A lone tyrosine, the only one in the chain, lies on a strand of NapD, a chaperone from Alphaproteobacteria, in a patch of sheet that mixes small hydrophobic side chains with polar ones. This patch was the target for a 121-residue nanobody. All structures were computational predictions, and effects on binding were inferred from those models rather than measured.

Target sequence: MNSSVHIASLVVQCRPEKLGQVQTAIAAEPGTEIHAADPAGKLVVVVETATEGAITDLSFRLGHTDGVLSCNLVYHAVDDGEAAPFQGSSA

Starting nanobody: QVQLVESGGGLVQAGGSLRLSCAASGYTDSIFKIGWFRQAPGKEREGVAAMYPNADLILYADSVKGRFTISRDKGKNTVYLQMDSLKPEDTATYYCAADGLRSRRSRPFHWGQGTQVTVSS

Modelled complex:
């Protein structure tokens, strides 16, 4: 049906004591997957969406979640099933 | 395509150390996750250590925490696994793998032959 999927990686920093609540909030978001979390409150979240705007909306909602200190988009690619160019940034 | 070349394995006595290297190409600016897996004869492959370069996040299997250290040479896109306080149960073929954030369809990238680590008791 849809030939394109937006795939993004978000880095969420949260207060360590709120890590469980934040994980629950992220898990409730459609299309998300928590790939990694550490006890210091850093989470690596991957999300698949139909549109780029949905990624921005998600980042905003997560950034306003209780216990979250920041939510940053660090990676974005479009996968259309036909060898879409892989794009991203790294440190 | 990602190509990964592992090196640095060998025979070492228990308590000893080895440093494994993984030279990555093809996803130099786009690697989402890169890490080490190992597989002992007759056992399933298990994750050992992984890093998420864009997140500055590193994770280890419980069995190696405090003994193994993953690191990255930013300039050469090379990932290392420093293995200290080695035990006989660490004996395995060690594989480097990378994920480029096509994760719904990606498989663990396993482009090398692996490097053998043998720890004698």
């Amino acid at each position: 049906m849809n030939s394109s999927v937006h795939i993004a990686s978000l880095v969420v920093q949260c207060r360590p004591e709120k890590l469980g609540q934040v994980q629950t909030a992220i898990a409730a978001e459609p299309g998300t997957e928590i790939h990694a979390a550490d006890p210091a409150g850093k989470l690596v979240v991957v999300v698949e969406t139909a549109t780029e705007g949905a990624i921005t909306d998600l980042s905003f909602r997560l950034g306003h979640t209780d216990g979250v200190l920041s939510c940053n988009l660090v990676y974005h690619a479009v996968d259309d099933g036909e060898a879409a160019p892989f794009q991203g940034s790294s440190a | 395509q990602v190509q990964l070349v592992e090196s640095g394995g060998g025979l070492v006595q228990a308590g000893g150390s080895l440093r494994l290297s993984c030279a990555a190409s093809g996803y130099t600016d786009s690697i989402f996750k890169i890490g080490w897996f190992r597989q002992a004869p007759g056992k399933e492959r298990e994750g050992v250590a992984a890093m998420y370069p864009n997140a500055d996040l590193i994770l280890y299997a419980d069995s190696v925490k405090g003994r193994f250290t993953i690191s990255r040479d930013k300039g050469k896109n090379t990932v290392y696994l420093q293995m200290d306080s080695l035990k006989p149960e660490d004996t395995a073929t060690y594989y480097c793998a990378a994920d480029g954030l096509r994760s719904r369809r990606s498989r663990p990238f396993h482009w090398g032959q692996g490097t053998q680590v043998t720890v004698s008791s």

Numbering runs sequentially along each chain, with no antibody scheme. Every change was made to the nanobody and compared with the incumbent, the best design so far.

At the start, binder F32 in CDR1 lay against target S9, H35, V44 and V46. In CDR2, Y52 hydrogen-bonded to the backbone of target H35 and packed on H35, A36 and V44, while A55 and D56 made backbone hydrogen bonds to target K42. In CDR3, L101 reached the target's tyrosine, Y75, and R104 formed a salt bridge with target E48.

Round 1 made R102G in CDR3, where the arginine only grazed target I7, D79, A83 and A84. The change was predicted to be neutral, and the incumbent stayed. The glycine kept a faint contact with I7, so the long charged side chain had probably contributed little in this pose.

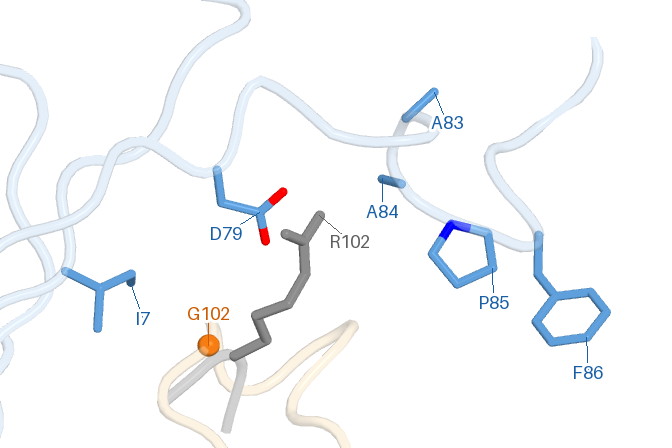
R102G near target I7, D79, A83 and A84, with the old side chain gray, the new one orange and target residues blue. Throughout, dashed lines are the polar contacts of just the one model drawn; a bond that most other predictions lack is treated as absent in the text.

Round 2 tested P53A at a CDR2 proline with no steady target contact. It was predicted to be deleterious and was dropped. The variant could not be placed confidently on the target. Contacts do not explain this, though the rigid proline may have shaped the loop beside binder Y52.

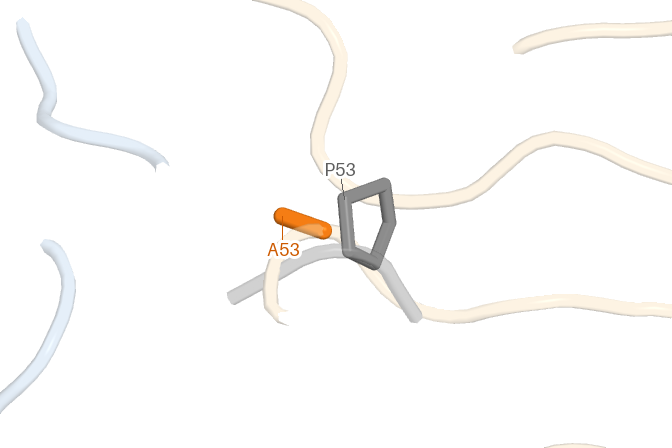
P53A laid onto the incumbent's pose, with no target residue close enough to draw.

In round 3, S103Y replaced a CDR3 serine that brushed target E48. The prediction was deleterious, and the serine stayed. No reliable pose emerged, perhaps because an aromatic ring was too bulky for this part of the loop.

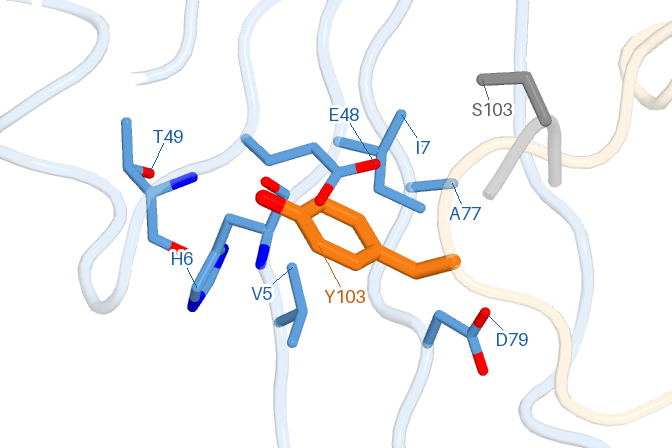
S103Y laid onto the incumbent's pose, near target I7 and E48.

Round 4 paired T28E in CDR1 with L101Y in CDR3. T28 had no consistent contact, whereas L101 packed against target I7, V46 and Y75. Together they were predicted to be deleterious, and neither was kept. The binding mode became uncertain. A hydroxyl may have been unwelcome in that largely nonpolar patch, but the added negative charge could also have been responsible.

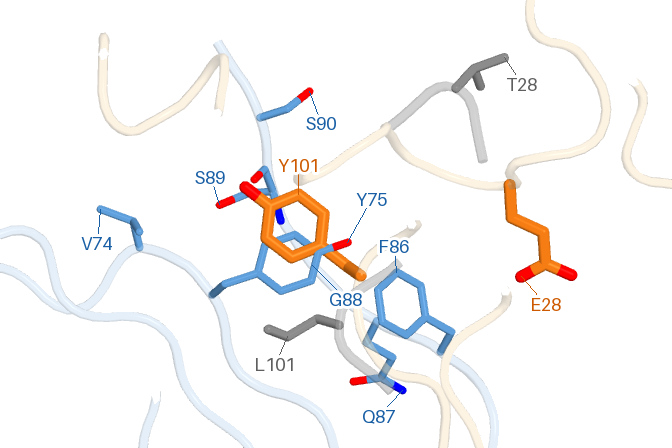
T28E and L101Y laid onto the incumbent's pose, with target V74, Y75 and F86.

Round 5 brought L59I to a CDR2 leucine resting on target A36. This was predicted to be neutral, leaving the incumbent in place. The isoleucine only skimmed target A37, which suggests that the leucine's packing was a minor contribution.

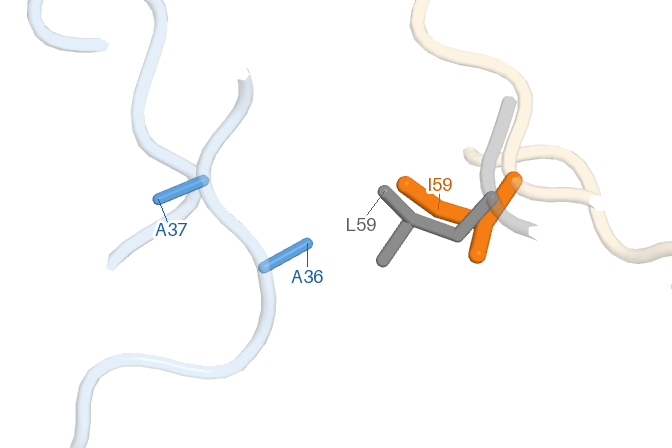
L59I beside target A36 and A37.

Round 6 combined A55Y and L101I. A55 made its backbone hydrogen bond to target K42, and L101 sat against target I7, V46 and Y75. The pair came out neutral in the prediction and was not adopted. In a shifted pose, the new tyrosine kept the K42 bond, hydrogen-bonded to target S9 and packed on S9, V44 and V74. The isoleucine held I7 and Y75 but lost V46. Elsewhere, binder R105 gained target D79 and binder N54 left target V74. Gains and losses may have cancelled.

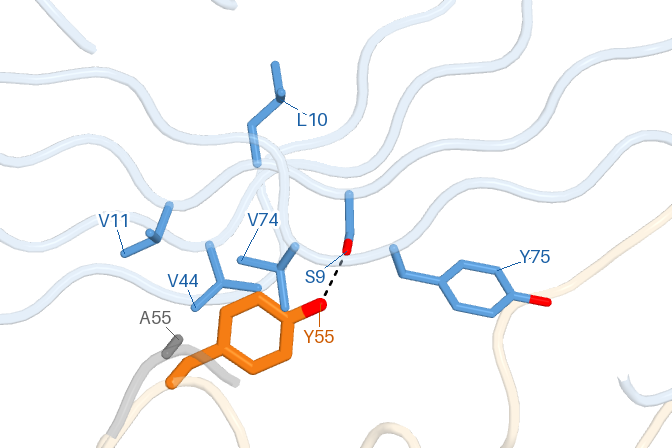
A55Y with target S9, V11, V44 and V74.

Round 7 introduced F32T, replacing the ring that covered target S9, H35, V44 and V46. A deleterious effect was predicted, so the phenylalanine remained. The model found no convincing placement. A short, polar threonine probably could not cover the valines as a larger hydrophobic side chain could.

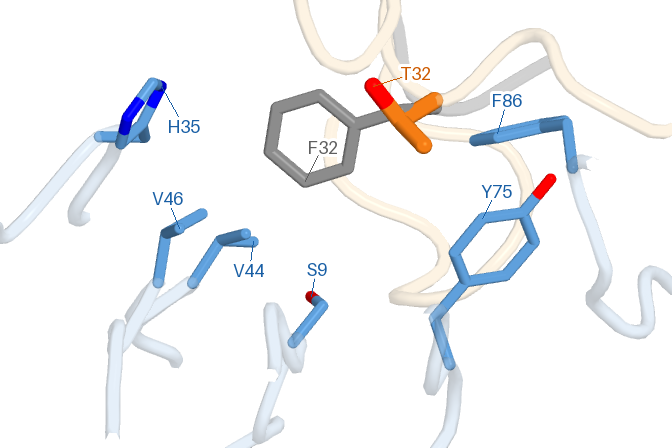
F32T laid onto the incumbent's pose, facing target S9, H35, V44 and V46.

Round 8 made S103G and R105K in CDR3. The serine lightly touched target E48, and the arginine lightly touched target D79 and G81. The combination was predicted to be deleterious and was discarded. It gave no dependable pose. Such faint contacts do not account for that, and the two changes could not be separated here.

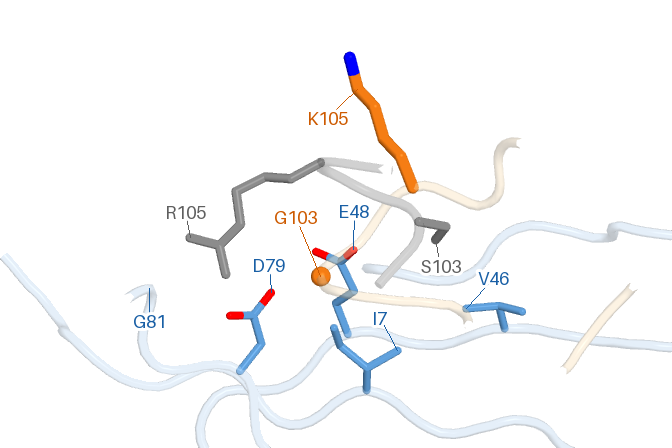
S103G and R105K laid onto the incumbent's pose, near target E48, D79 and G81.

Round 9 joined Y27W in CDR1 to L57Q in CDR2. Y27 just reached target F86, while L57 packed against target D38, K42 and V44. The predicted effect was deleterious, and both were set aside. The complex was left without a clear pose. Glutamine may have been a poor partner for V44 and the nonpolar stem of K42, although the larger tryptophan could have contributed.

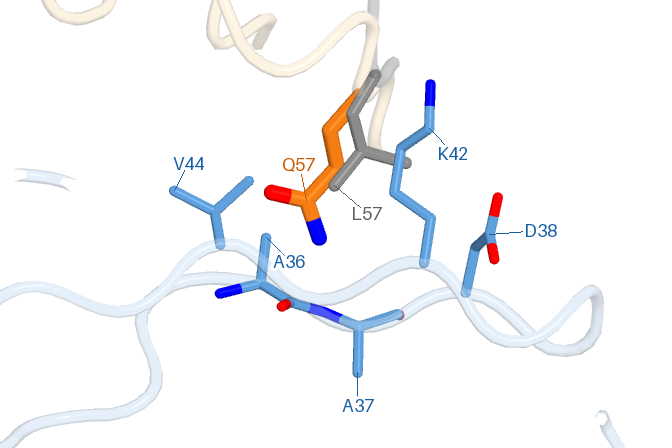
L57Q laid onto the incumbent's pose, near target D38, K42 and V44.

In round 10, R105L stood alone, replacing the arginine that grazed target D79 and G81. It was predicted to be deleterious, and the arginine was retained. Again no pose was trustworthy. Lost attraction to the acidic D79 is one possibility, but the round 8 variant kept the charge with lysine and also fared poorly. Something particular to arginine may have mattered.

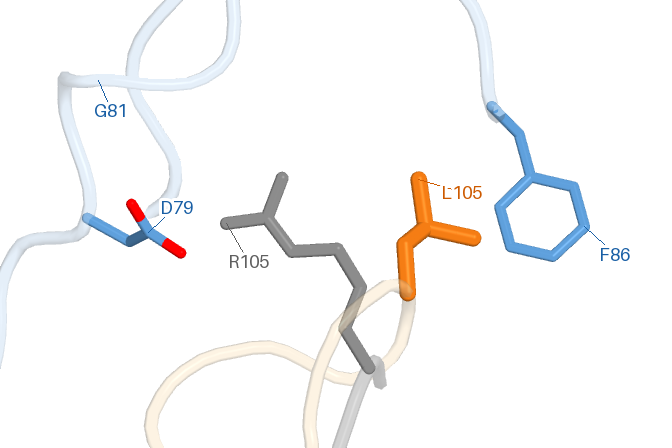
R105L near target D79, G81 and F86.

Round 11 tested F32P with G100L. F32 lay across target S9, H35, V44 and V46, and G100 in CDR3 made passing contact with target Y75 and F86. This pairing was predicted to be deleterious and went no further. It yielded no credible placement. Proline could have shortened the hydrophobic reach and bent CDR1, or leucine could have crowded a spot suited to glycine.

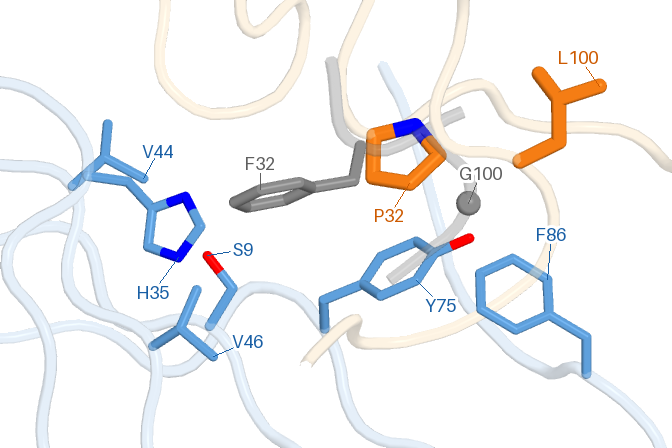
F32P and G100L laid onto the incumbent's pose, with target H35, V44, V46 and Y75.

Round 12 made A55L at the CDR2 alanine whose backbone bonded to target K42. The prediction was deleterious, so alanine stayed. The variant had no well-defined pose. Size alone is an unlikely cause, since tyrosine was accommodated in round 6, albeit alongside L101I. Leucine's branched shape, or its inability to hydrogen-bond to target S9, may have been the difference.

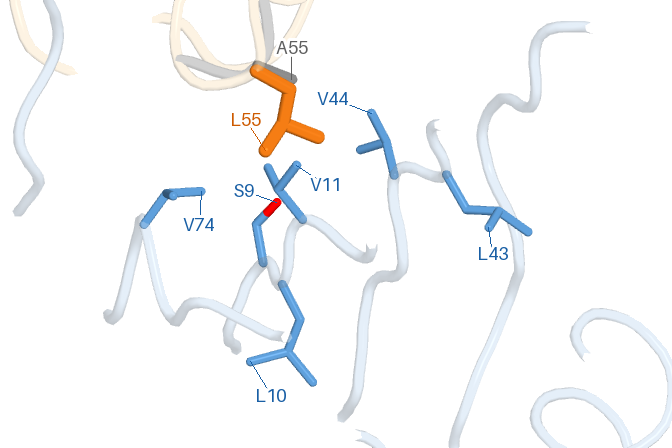
A55L laid onto the incumbent's pose, near target S9, V11, V44 and V74.

Round 13 tried R102S at the arginine loosely touching target I7, D79, A83 and A84. It was predicted to be neutral and did not displace the incumbent. The serine brushed target Y75, A77 and V78, and the pose moved. Binder S30 came to rest on Y75 and binder N54 hydrogen-bonded to the backbone of target V74, but binder Y52 lost its bond and packing with target H35. This looked like an even trade, and as in round 1 the arginine seemed dispensable.

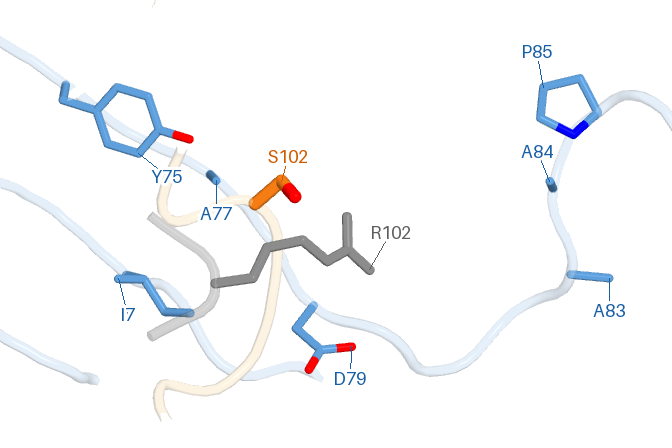
R102S with target I7, Y75, A77 and D79.

Round 14 combined F32L and N54L. F32 covered target S9, H35, V44 and V46, and N54 in CDR2 packed on target V74. The pair was predicted to be beneficial and became the incumbent. The pose shifted, with L32 against H35 and V46, and both L54 and binder S30 against target Y75. Binder D56 lost its backbone bond to target K42, and binder L101 left target I7. Leucine at 32 plausibly kept enough hydrophobic reach where threonine and proline had not, while leucine at 54 offered the tyrosine ring a nonpolar partner. Neither was tested alone, so the credit belongs to the pair.

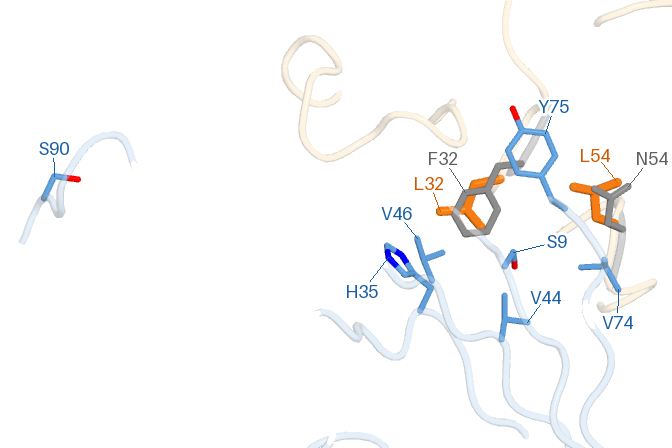
F32L and N54L with target H35, V46, V74 and Y75.

Round 15 made L101F, at a leucine that now packed on target V46 and Y75. A beneficial effect was predicted, and the change was carried forward. The phenylalanine kept both contacts and added target S9, which binder residue 32 no longer reached. Its ring may have filled space opened in round 14. Tyrosine had fared differently in round 4, but it carried a hydroxyl, came with T28E and sat beside the larger F32.

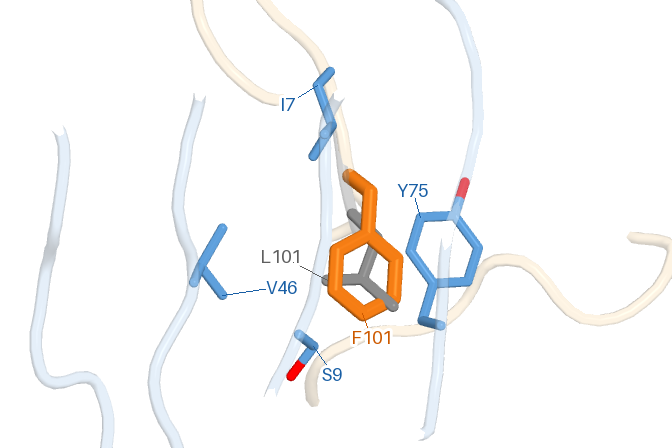
L101F among target I7, S9, V46 and Y75.

Round 16 applied S103G by itself, to a serine that by now packed on target I7. It was predicted to be beneficial, and the variant took over as incumbent. The glycine made no steady contact, but the pose shifted so that binder R102 packed on I7, and binder D29 both packed on and hydrogen-bonded to target Y75. A more flexible CDR3 may have let its neighbours settle. The contrast with round 8 could reflect R105K there or the changes adopted since.

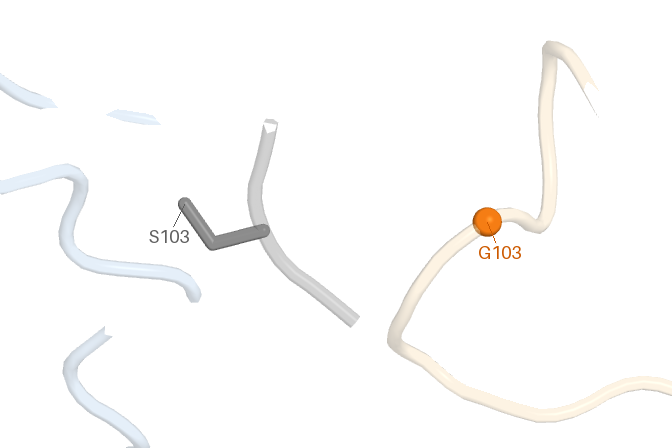
S103G with the old binder laid onto the new pose, and no target residue close enough to draw.

The best design overall carried F32L, N54L, L101F and S103G. It was predicted to be far better than the start, with moderate confidence in the modelled interface.

Final nanobody: QVQLVESGGGLVQAGGSLRLSCAASGYTDSILKIGWFRQAPGKEREGVAAMYPLADLILYADSVKGRFTISRDKGKNTVYLQMDSLKPEDTATYYCAADGFRGRRSRPFHWGQGTQVTVSS

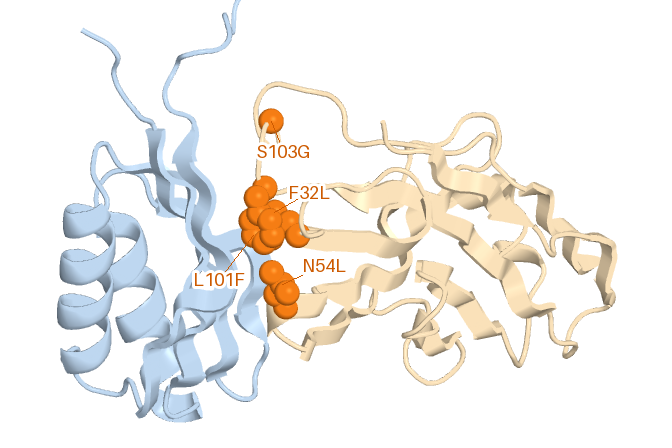
The whole final complex, with the target pale blue, the binder pale orange and side chains that differ from the start as orange spheres.

For this target, the predictions favored surrounding Y75 with binder side chains: leucine at 54 and phenylalanine at 101 for nonpolar packing, S30 alongside, and D29 for a hydrogen bond. They also favored hydrophobic cover over target V46, supplied by F101 and a leucine at 32 that also met target H35. CDR2 held the other side of the site in the model, with Y52 on target H35, A36 and V44, a small A55 against target V11 and bonded through its backbone to target K42, and L57 on target D38 and K42. In CDR3, glycine was preferred at 103 once the other changes were present, with R102 then lying on target I7 and A77.

The predictions argued against threonine at binder position 32, leucine at 55, tyrosine at 103, and replacing P53 with alanine or R105 with leucine, even though those two residues had little or no contact. Proline at 32, glutamine at 57 and tyrosine at 101 were disfavored only in combination with other changes, so they are weaker warnings.